A lone tyrosine sits among leucines on a largely helical face of our target, a putative transposase from Enterobacteriaceae with a YhgA-like domain. That face is the site for a 93-residue minibinder, whose variants we compare here. All structures and binding outcomes below come from computation, not measurement.

Target sequence: MTHRSMAALTLLQKHIHQRDIATLTDQLVTLLMADTLSSPLVMTLIQYLIQAGESADSEAFVRELAQRVPQHGDALMTIAQQLEQKGIEKGIEKGIQLGEQRGIEKGRYEGGREATLKIARTMLQNGIDSSTVMKMTGLTEDDLAQIRH

Starting binder: DEAAIARIKRLVEQILAQFKRIVENPRDHGTVAQALRDARGLASELRREISELKVAAGDDPRLRRTVRVFEIFHSLLERPIDLFAAKLHRALN

Co-folded model of the target and the binder:
Amino acid sequence: MTHRSMAALTLLQKHIHQRDIATLTDQLVTLLMADTLSSPLVMTLIQYLIQAGESADSEAFVRELAQRVPQHGDALMTIAQQLEQKGIEKGIEKGIQLGEQRGIEKGRYEGGREATLKIARTMLQNGIDSSTVMKMTGLTEDDLAQIRH
Amino acid sequence: DEAAIARIKRLVEQILAQFKRIVENPRDHGTVAQALRDARGLASELRREISELKVAAGDDPRLRRTVRVFEIFHSLLERPIDLFAAKLHRALN
Repeated sequence: MTHRSMAALTLLQKHIHQRDIATLTDQLVTLLMADTLSSPLVMTLIQYLIQAGESADSEAFVRELAQRVPQHGDALMTIAQQLEQKGIEKGIEKGIQLGEQRGIEKGRYEGGREATLKIARTMLQNGIDSSTVMKMTGLTEDDLAQIRH
Repeated sequence: DEAAIARIKRLVEQILAQFKRIVENPRDHGTVAQALRDARGLASELRREISELKVAAGDDPRLRRTVRVFEIFHSLLERPIDLFAAKLHRALN
């Protein structure tokens, strides 16, 4: 399978998924407007469908249902608010993890730089010329100026 | 016809009760497996009852609309039941 064939297959799968969501939404509106289910049963059905599906836009899906089926609007908006809260909690958790990882990486880089500066200082003290020190350590002329005070 | 509609509504409620077990116990694989088996049996019975109501409805436009609503509910069950069964199979394998 070629690179262009894999890209085309991926685009087709996206289009089929989007069409399936629209069809599901229309079918659900038809079912829910018939008013055959109590609001707790509607919540159970929608929660089940969300858990079975892999849609990234579950909140948007539920908000659309709430607008189109006012008889169950409060129950559907409760689900939408729960999905929104989970998304906020995930975003906060991910931000903390990224901040911690960036802090660890910066600390490791700073430690490596201090060791390099110490080596360069020792080389200069032993009479090795600045050009050779820069070549061997990868330091710039500005870096060496800082060492010399 | 009213009796058939009442039987179908009870089947719908029973199926949703099994979905509630799954939603509330997602990591209890034994409960999920039993709820899926029970939901499949109920869905098969629901299909038979809807087919019988469809025949009885004939050309009656109100009964045909009612049959259509139940057909939509049944079709909405098939994919989620199969998806959960596949997820459970992967978790146990």

The tyrosine is the target's Tyr48, and the binder surrounds it with Phe19 and Val23 from helix 1 and Pro80, Ile81 and Phe84 from helix 3. Farther along, the binder's Leu16, Phe73 and Leu76 meet target leucines. Each trial makes substitutions in the baseline, the best binder so far, and is compared with it. Only improvements carry forward.

## Trial 1: Pro80

Does tryptophan in place of Pro80 give the target a stronger partner than the baseline?

Prediction: No, a weaker one. Pro80 rests against the target's Tyr48 and Leu49, and its backbone hydrogen-bonds to Tyr48. The variant has no reliable modelled pose, perhaps because tryptophan's bulky rings cannot fit where compact proline does.

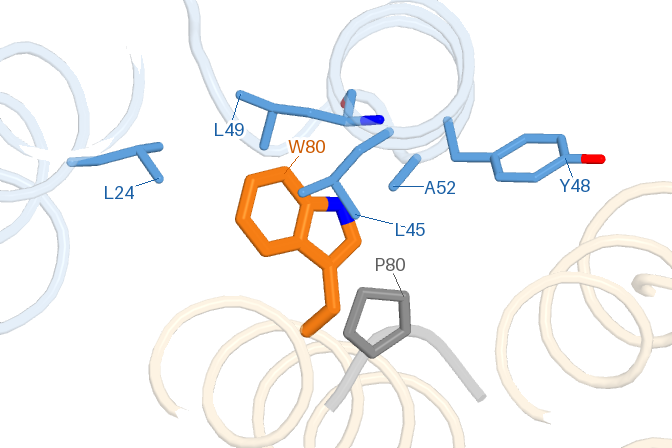
Tryptophan in place of Pro80 near the target's Tyr48 and Leu49, with the old side chain gray, the new one orange and target residues blue. In every panel, a dashed line is a polar contact in that particular model; only those that persist from model to model count as bonds in the text.

## Trial 2: Phe73 and Arg79

With tyrosine in place of Phe73 and glutamate in place of Arg79, does the binder hold on more tightly?

Prediction: No, less tightly. Phe73 lies against the target's Leu31 and Leu45, while Arg79, also on helix 3, has no consistent partner. The variant's placement is uncertain. Burying a hydroxyl among leucines could be costly, though the charge reversal may also matter.

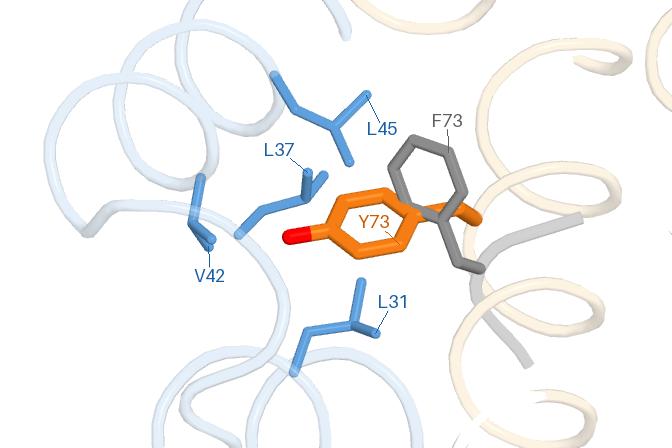
Tyrosine in place of Phe73, near the target's Leu31, Leu37 and Leu45.

## Trial 3: Leu76 and Phe84

Is binding lower or higher with aspartate in place of Leu76 and isoleucine in place of Phe84?

Prediction: Lower. Leu76 touches the target's Leu28, and Phe84 covers its Tyr48, Gln51 and Ala52. No dependable pose emerges for the variant. A negative charge facing leucine is a plausible cause, but the substitutions cannot be separated.

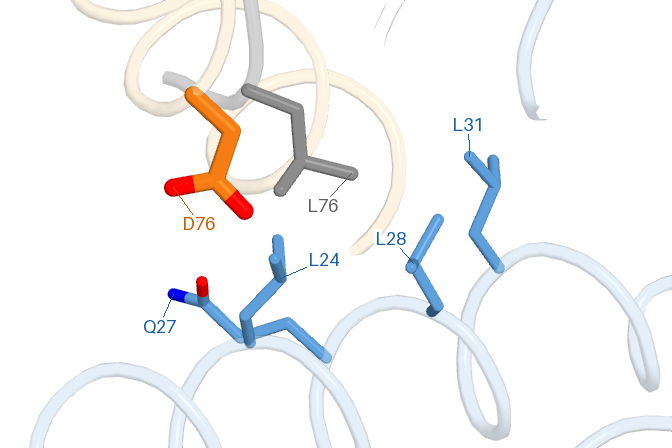
Aspartate in place of Leu76, overlaid on the baseline pose beside the target's Leu24 and Leu28.

## Trial 4: Leu76 and Lys87

True or false: with lysine in place of Leu76 and threonine in place of Lys87, the variant binds less tightly.

Prediction: True, it binds less tightly. Its pose is unresolved, but the old contacts suggest possible costs. Lysine brings charge toward the target's Leu28, and threonine is probably too short to keep Lys87's hydrogen bonds to the target backbone at Gln51 and Ala52.

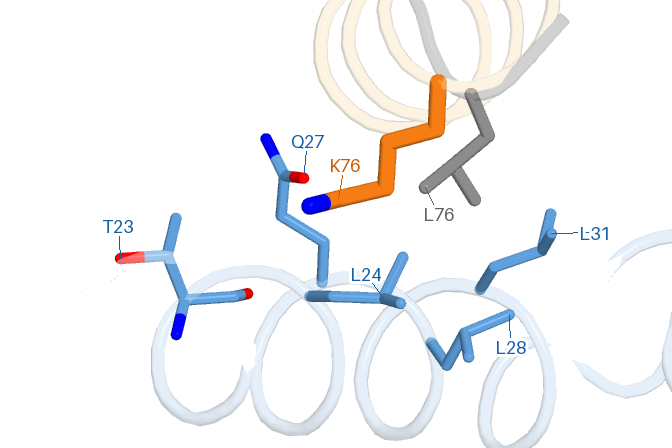
Lysine in place of Leu76, overlaid on the baseline pose beside the target's Leu24, Gln27 and Leu28.

## Trial 5: Ile72 and Lys87

Does tryptophan in place of both Ile72 and Lys87 improve recognition of the target?

Prediction: No, recognition worsens. Ile72, on helix 3, leans on the target's Gln27 and Thr30, and the variant cannot be placed with confidence. Crowding there, loss of Lys87's hydrogen bonds, or both could be responsible.

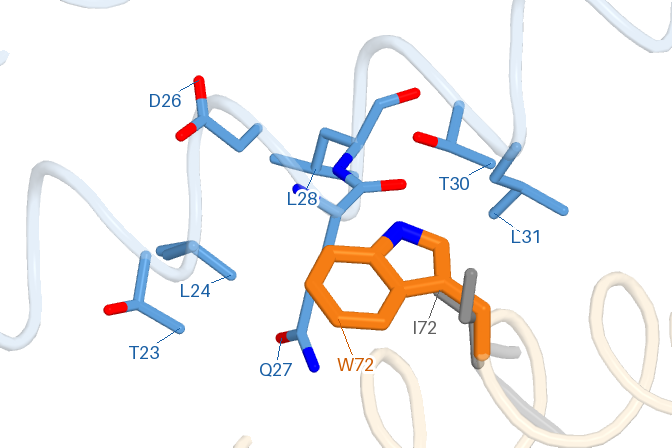
Tryptophan in place of Ile72, overlaid on the baseline pose near the target's Gln27 and Thr30.

## Trial 6: Ile22

What's the verdict on lysine in place of Ile22?

Prediction: Neutral, with binding about the same. On helix 1, Ile22 only grazes the target's Tyr48 and Gln51. Lysine hydrogen-bonds to Gln51, and the binder's Pro80 reaches the target's Ala52, but the binder's Val23 loses contact with Tyr48 and Gln51. The gains and losses may cancel.

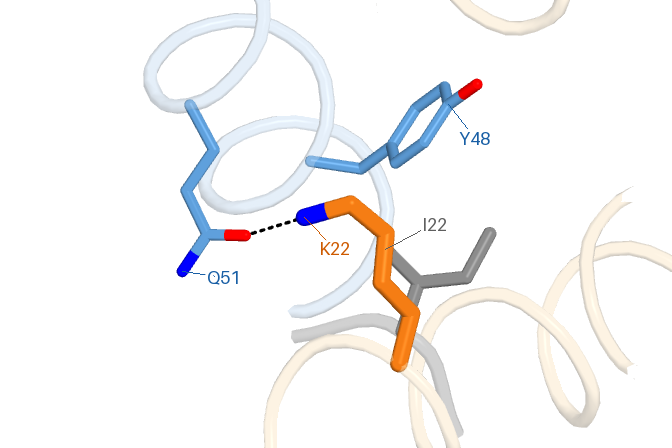
Lysine in place of Ile22, beside the target's Tyr48 and Gln51.

## Trial 7: Val23

Does leucine in place of Val23 give the target a stronger partner?

Prediction: No, an equivalent one. Leucine keeps valine's contacts with the target's Gln47, Tyr48 and Gln51 and adds Thr44, while the binder's Phe73 picks up the target's Leu37. The extra contact brings no clear predicted benefit, so the starting design remains the baseline.

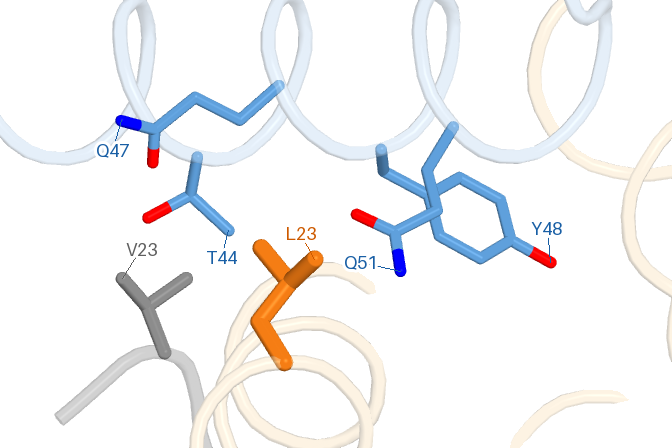
Leucine in place of Val23, with the target's Thr44, Gln47, Tyr48 and Gln51.

## Trial 8: Leu77

Does the variant with alanine in place of Leu77 bind more tightly than the baseline?

Prediction: Yes, far more tightly, and Ala77 joins the baseline. Leu77, on helix 3, has no lasting target contact. Alanine just brushes the target's Tyr48, and the binder's Pro80 loses its backbone hydrogen bond to that residue. These contacts don't explain the gain. Possibly the smaller side chain lets the helices settle together better.

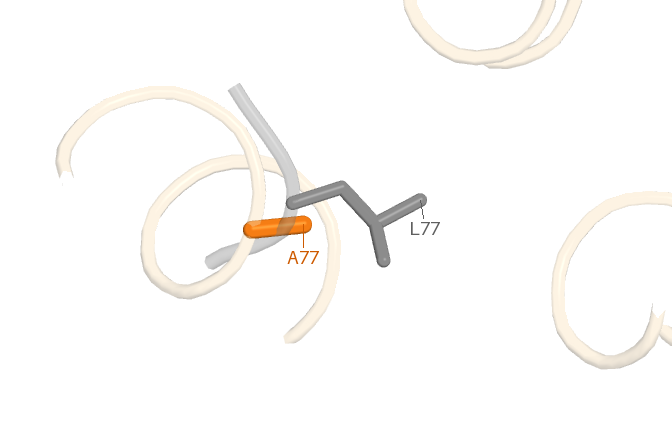
Alanine in place of Leu77, with no target residue close enough to draw.

## Trial 9: Phe19 and Leu76

Is binding lower or higher with valine in place of Phe19 and tyrosine in place of Leu76?

Prediction: Much lower. Val19 keeps contact with the target's Tyr48 and adds Thr44. Tyr76 still meets the target's Leu24 and Leu28, hydrogen-bonds to their backbone, and reaches Gln27 and Leu49. The added contacts don't account for the drop, which may reflect losing the ring at 19 or forcing a polar ring among leucines.

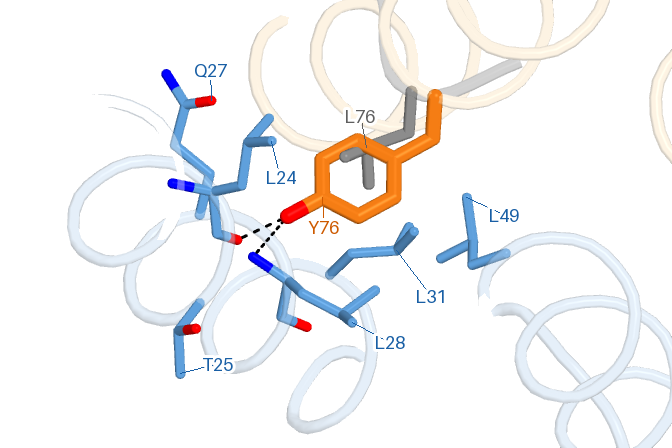
Tyrosine in place of Leu76, among the target's Leu24, Gln27, Leu28 and Leu49.

## Trial 10: Leu16

True or false: methionine in place of Leu16 loosens binding.

Prediction: False; binding is roughly equal, so Leu16 stays. Methionine retains the contacts with the target's Leu41 and Leu45 and adds Thr44. Among the shifts elsewhere, the binder's Arg79 gains a salt bridge to the target's Glu54, and its Phe73 leaves the target's Leu45. Either nonpolar side chain seems to suit this spot.

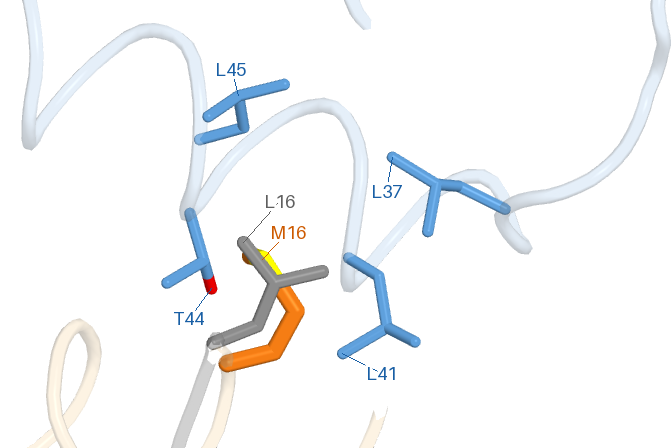
Methionine in place of Leu16, near the target's Leu41, Thr44 and Leu45.

## Trial 11: Phe19 and Arg79

Do tyrosine in place of Phe19 and alanine in place of Arg79 improve recognition?

Prediction: No, recognition worsens. Either ring at 19 sits against the target's Tyr48, and alanine gives up only a faint contact with the target's Asp20. The contacts leave the decline unexplained, though a poorly accommodated hydroxyl or the lost positive charge could contribute.

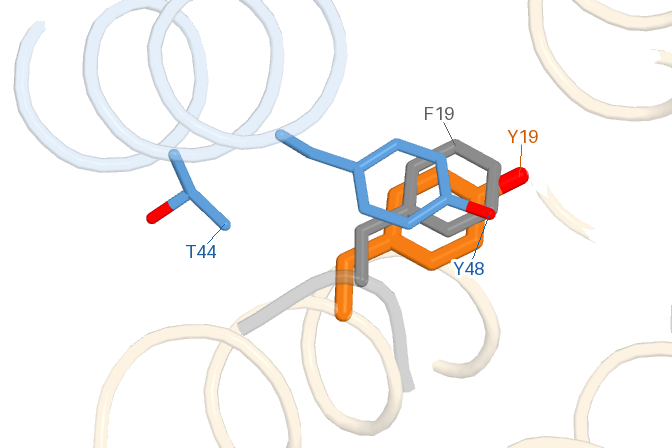
Tyrosine in place of Phe19, beside the target's Thr44 and Tyr48.

## Trial 12: Val23 and Arg79

What's the verdict on glutamate in place of Val23 and serine in place of Arg79?

Prediction: Unfavourable, with much weaker binding. Val23 nestles against the target's Gln47 and Tyr48, with a backbone hydrogen bond to Gln51. The variant finds no convincing pose. Glutamate may resist being buried there, though removing Arg79 could share the blame.

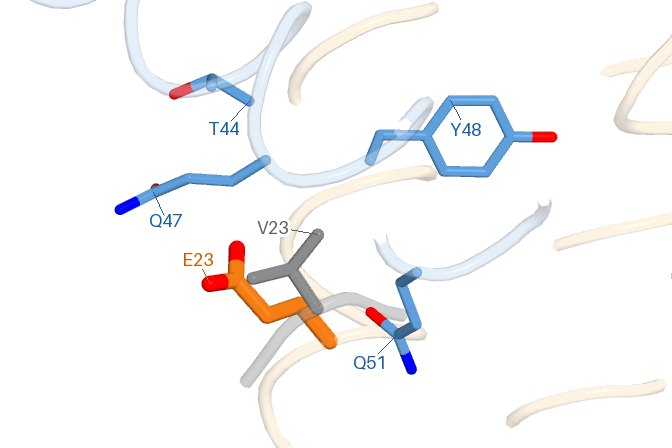
Glutamate in place of Val23, near the target's Gln47, Tyr48 and Gln51.

## Trial 13: Arg68

Does lysine in place of Arg68 make the binder a stronger partner?

Prediction: No, an equivalent one, and Arg68 stays. Neither side chain at this helix 3 position steadily engages the target, and both are positive, so the interface probably notices little.

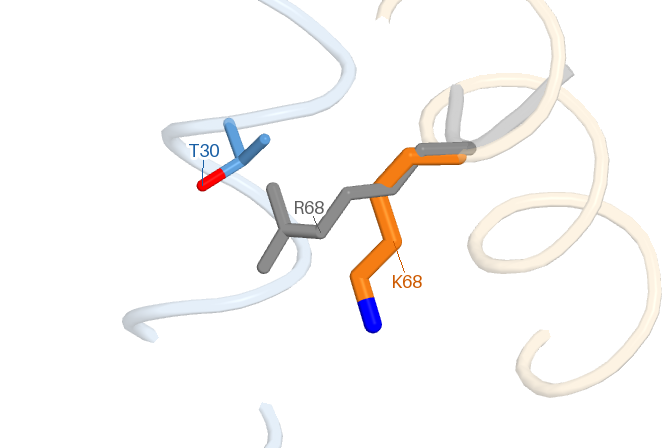
Lysine in place of Arg68, with the target's Thr30.

## Trial 14: Ile72 and Leu76

With leucine in place of Ile72 and isoleucine in place of Leu76, does the variant bind more tightly?

Prediction: Yes, more tightly, and both substitutions enter the baseline. Position 72 keeps its contacts with the target's Gln27 and Thr30. Where Leu76 meets the target's Leu24 and Leu28, Ile76 also reaches Gln27, Leu31 and Leu49, although the binder's Phe73 loses the target's Leu45. Isoleucine branches closer to the backbone, which may fit this patch better.

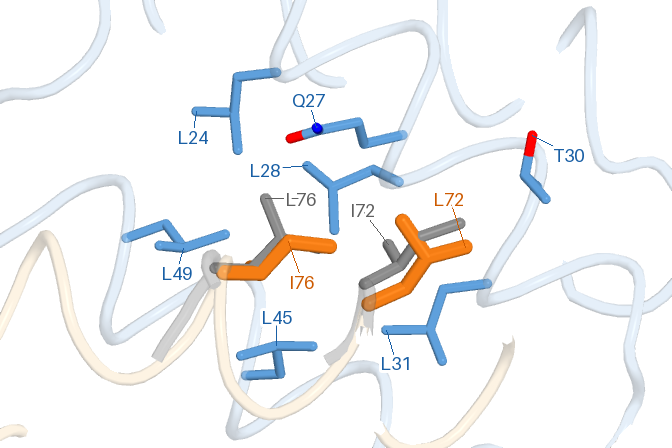
Leucine in place of Ile72 and isoleucine in place of Leu76, facing the target's Leu24, Gln27, Leu28, Thr30 and Leu31.

## Trial 15: Ile76

Is binding lower or higher with leucine back in place of Ile76?

Prediction: Lower, so Ile76 stays. Leucine holds on to the target's Gln27, Leu28 and Leu31 but lets go of Leu24 and Leu49. This isolates position 76. Since the two side chains are nonpolar isomers, shape is the likely difference.

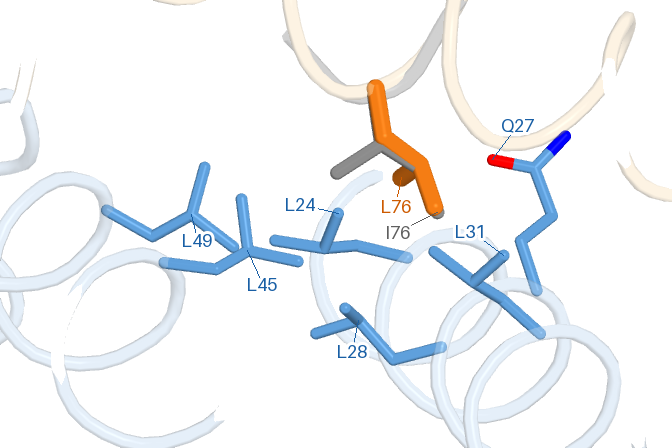
Leucine in place of Ile76, among the target's Leu24, Leu28, Leu31 and Leu49.

## Trial 16: Phe84 and Lys87

True or false: methionine in place of Phe84 and arginine in place of Lys87 loosen binding.

Prediction: False; the variant binds more tightly and becomes the baseline. Met84 keeps the target's Tyr48 and Ala52 but drops Gln51, while position 87's hydrogen bond moves along the target backbone from Gln51 to Ala52. The binder's Ala77 gains a backbone hydrogen bond to Tyr48, and its Pro80 trades the target's Leu49 for Ala52. Methionine's flexibility and arginine's reach may help, but neither can be credited alone.

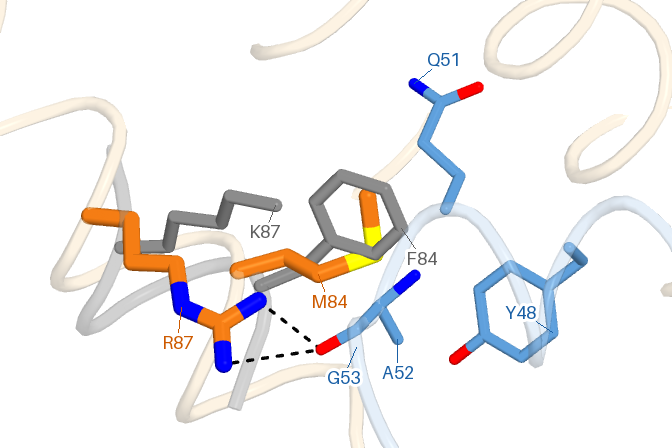
Methionine in place of Phe84 and arginine in place of Lys87, near the target's Tyr48, Gln51 and Ala52.

## Trial 17: Ile76 and Pro80

Does tryptophan in place of both Ile76 and Pro80 improve recognition?

Prediction: No, recognition worsens sharply. Ile76 fits into the target's leucine patch, and Pro80 lies against the target's Tyr48 and Ala52. No trustworthy pose remains, probably because such large rings, a helical turn apart, hold the binder away.

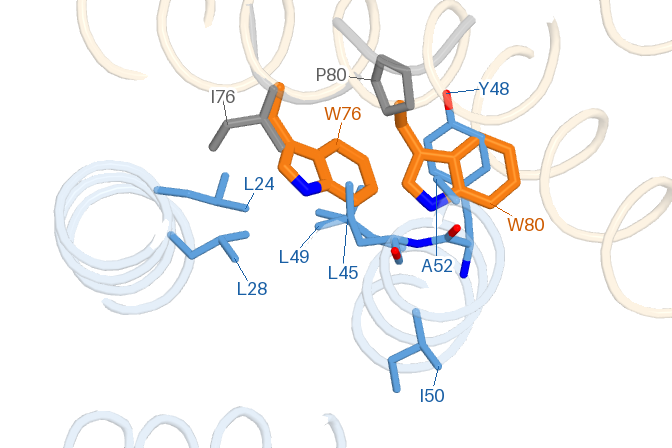
Tryptophan in place of Ile76 and Pro80, overlaid on the baseline pose near the target's Leu28, Tyr48 and Leu49.

## Trial 18: Val12 and Phe19

What's the verdict on lysine in place of Val12 and aspartate in place of Phe19?

Prediction: Unfavourable, with far weaker binding. On helix 1, Val12 skims the target's Leu37 and Phe19 presses against its Tyr48. The variant's position is uncertain. Both substitutions put charge into nonpolar surroundings, which could disturb the interface or the binder's own fold.

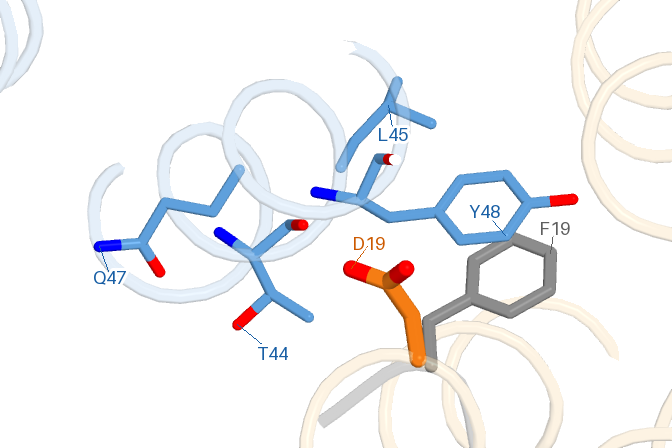
Aspartate in place of Phe19, overlaid on the baseline pose near the target's Thr44, Leu45 and Tyr48.

## The final design

The best design overall is the trial 16 variant, carrying Leu72, Ile76, Ala77, Met84 and Arg87. Its modelled interface is confident, and it is predicted to bind far better than the start.

Final binder: DEAAIARIKRLVEQILAQFKRIVENPRDHGTVAQALRDARGLASELRREISELKVAAGDDPRLRRTVRVFELFHSIAERPIDLMAARLHRALN

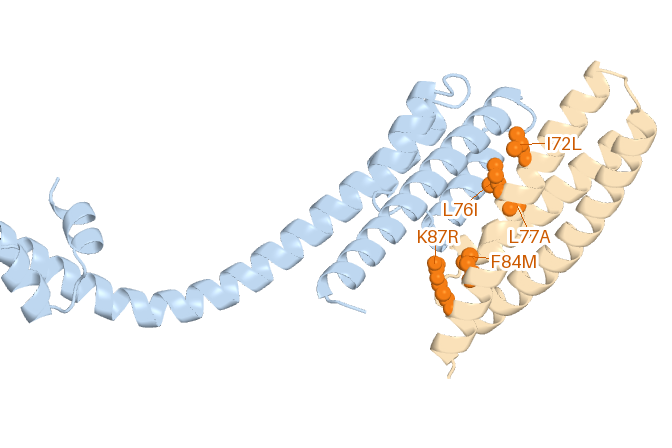
The final complex, with the target pale blue, the binder pale orange and side chains that differ from the start as orange spheres.

The predictions favour a binder that encloses the target's Tyr48 with nonpolar side chains: phenylalanine at 19, valine or leucine at 23, and compact proline at 80, supported by backbone hydrogen bonds from 77 and 81. Alanine is strongly preferred to leucine at 77. Methionine at 84 and arginine at 87 are favoured as a pair, with arginine hydrogen-bonding to the target's backbone.

Against the target's leucines, the predictions favour isoleucine at binder position 76 and accept leucine or methionine at 16, with Val69, Leu72 and Phe73 completing the nonpolar face. They argue against tryptophan at 80. On the less certain evidence of paired substitutions, they also argue against charge at 19, 23 or 76, large rings at 72 or 76, added hydroxyls at 19 or 73, and removing Arg79, which forms a salt bridge with the target's Glu54 in the final model.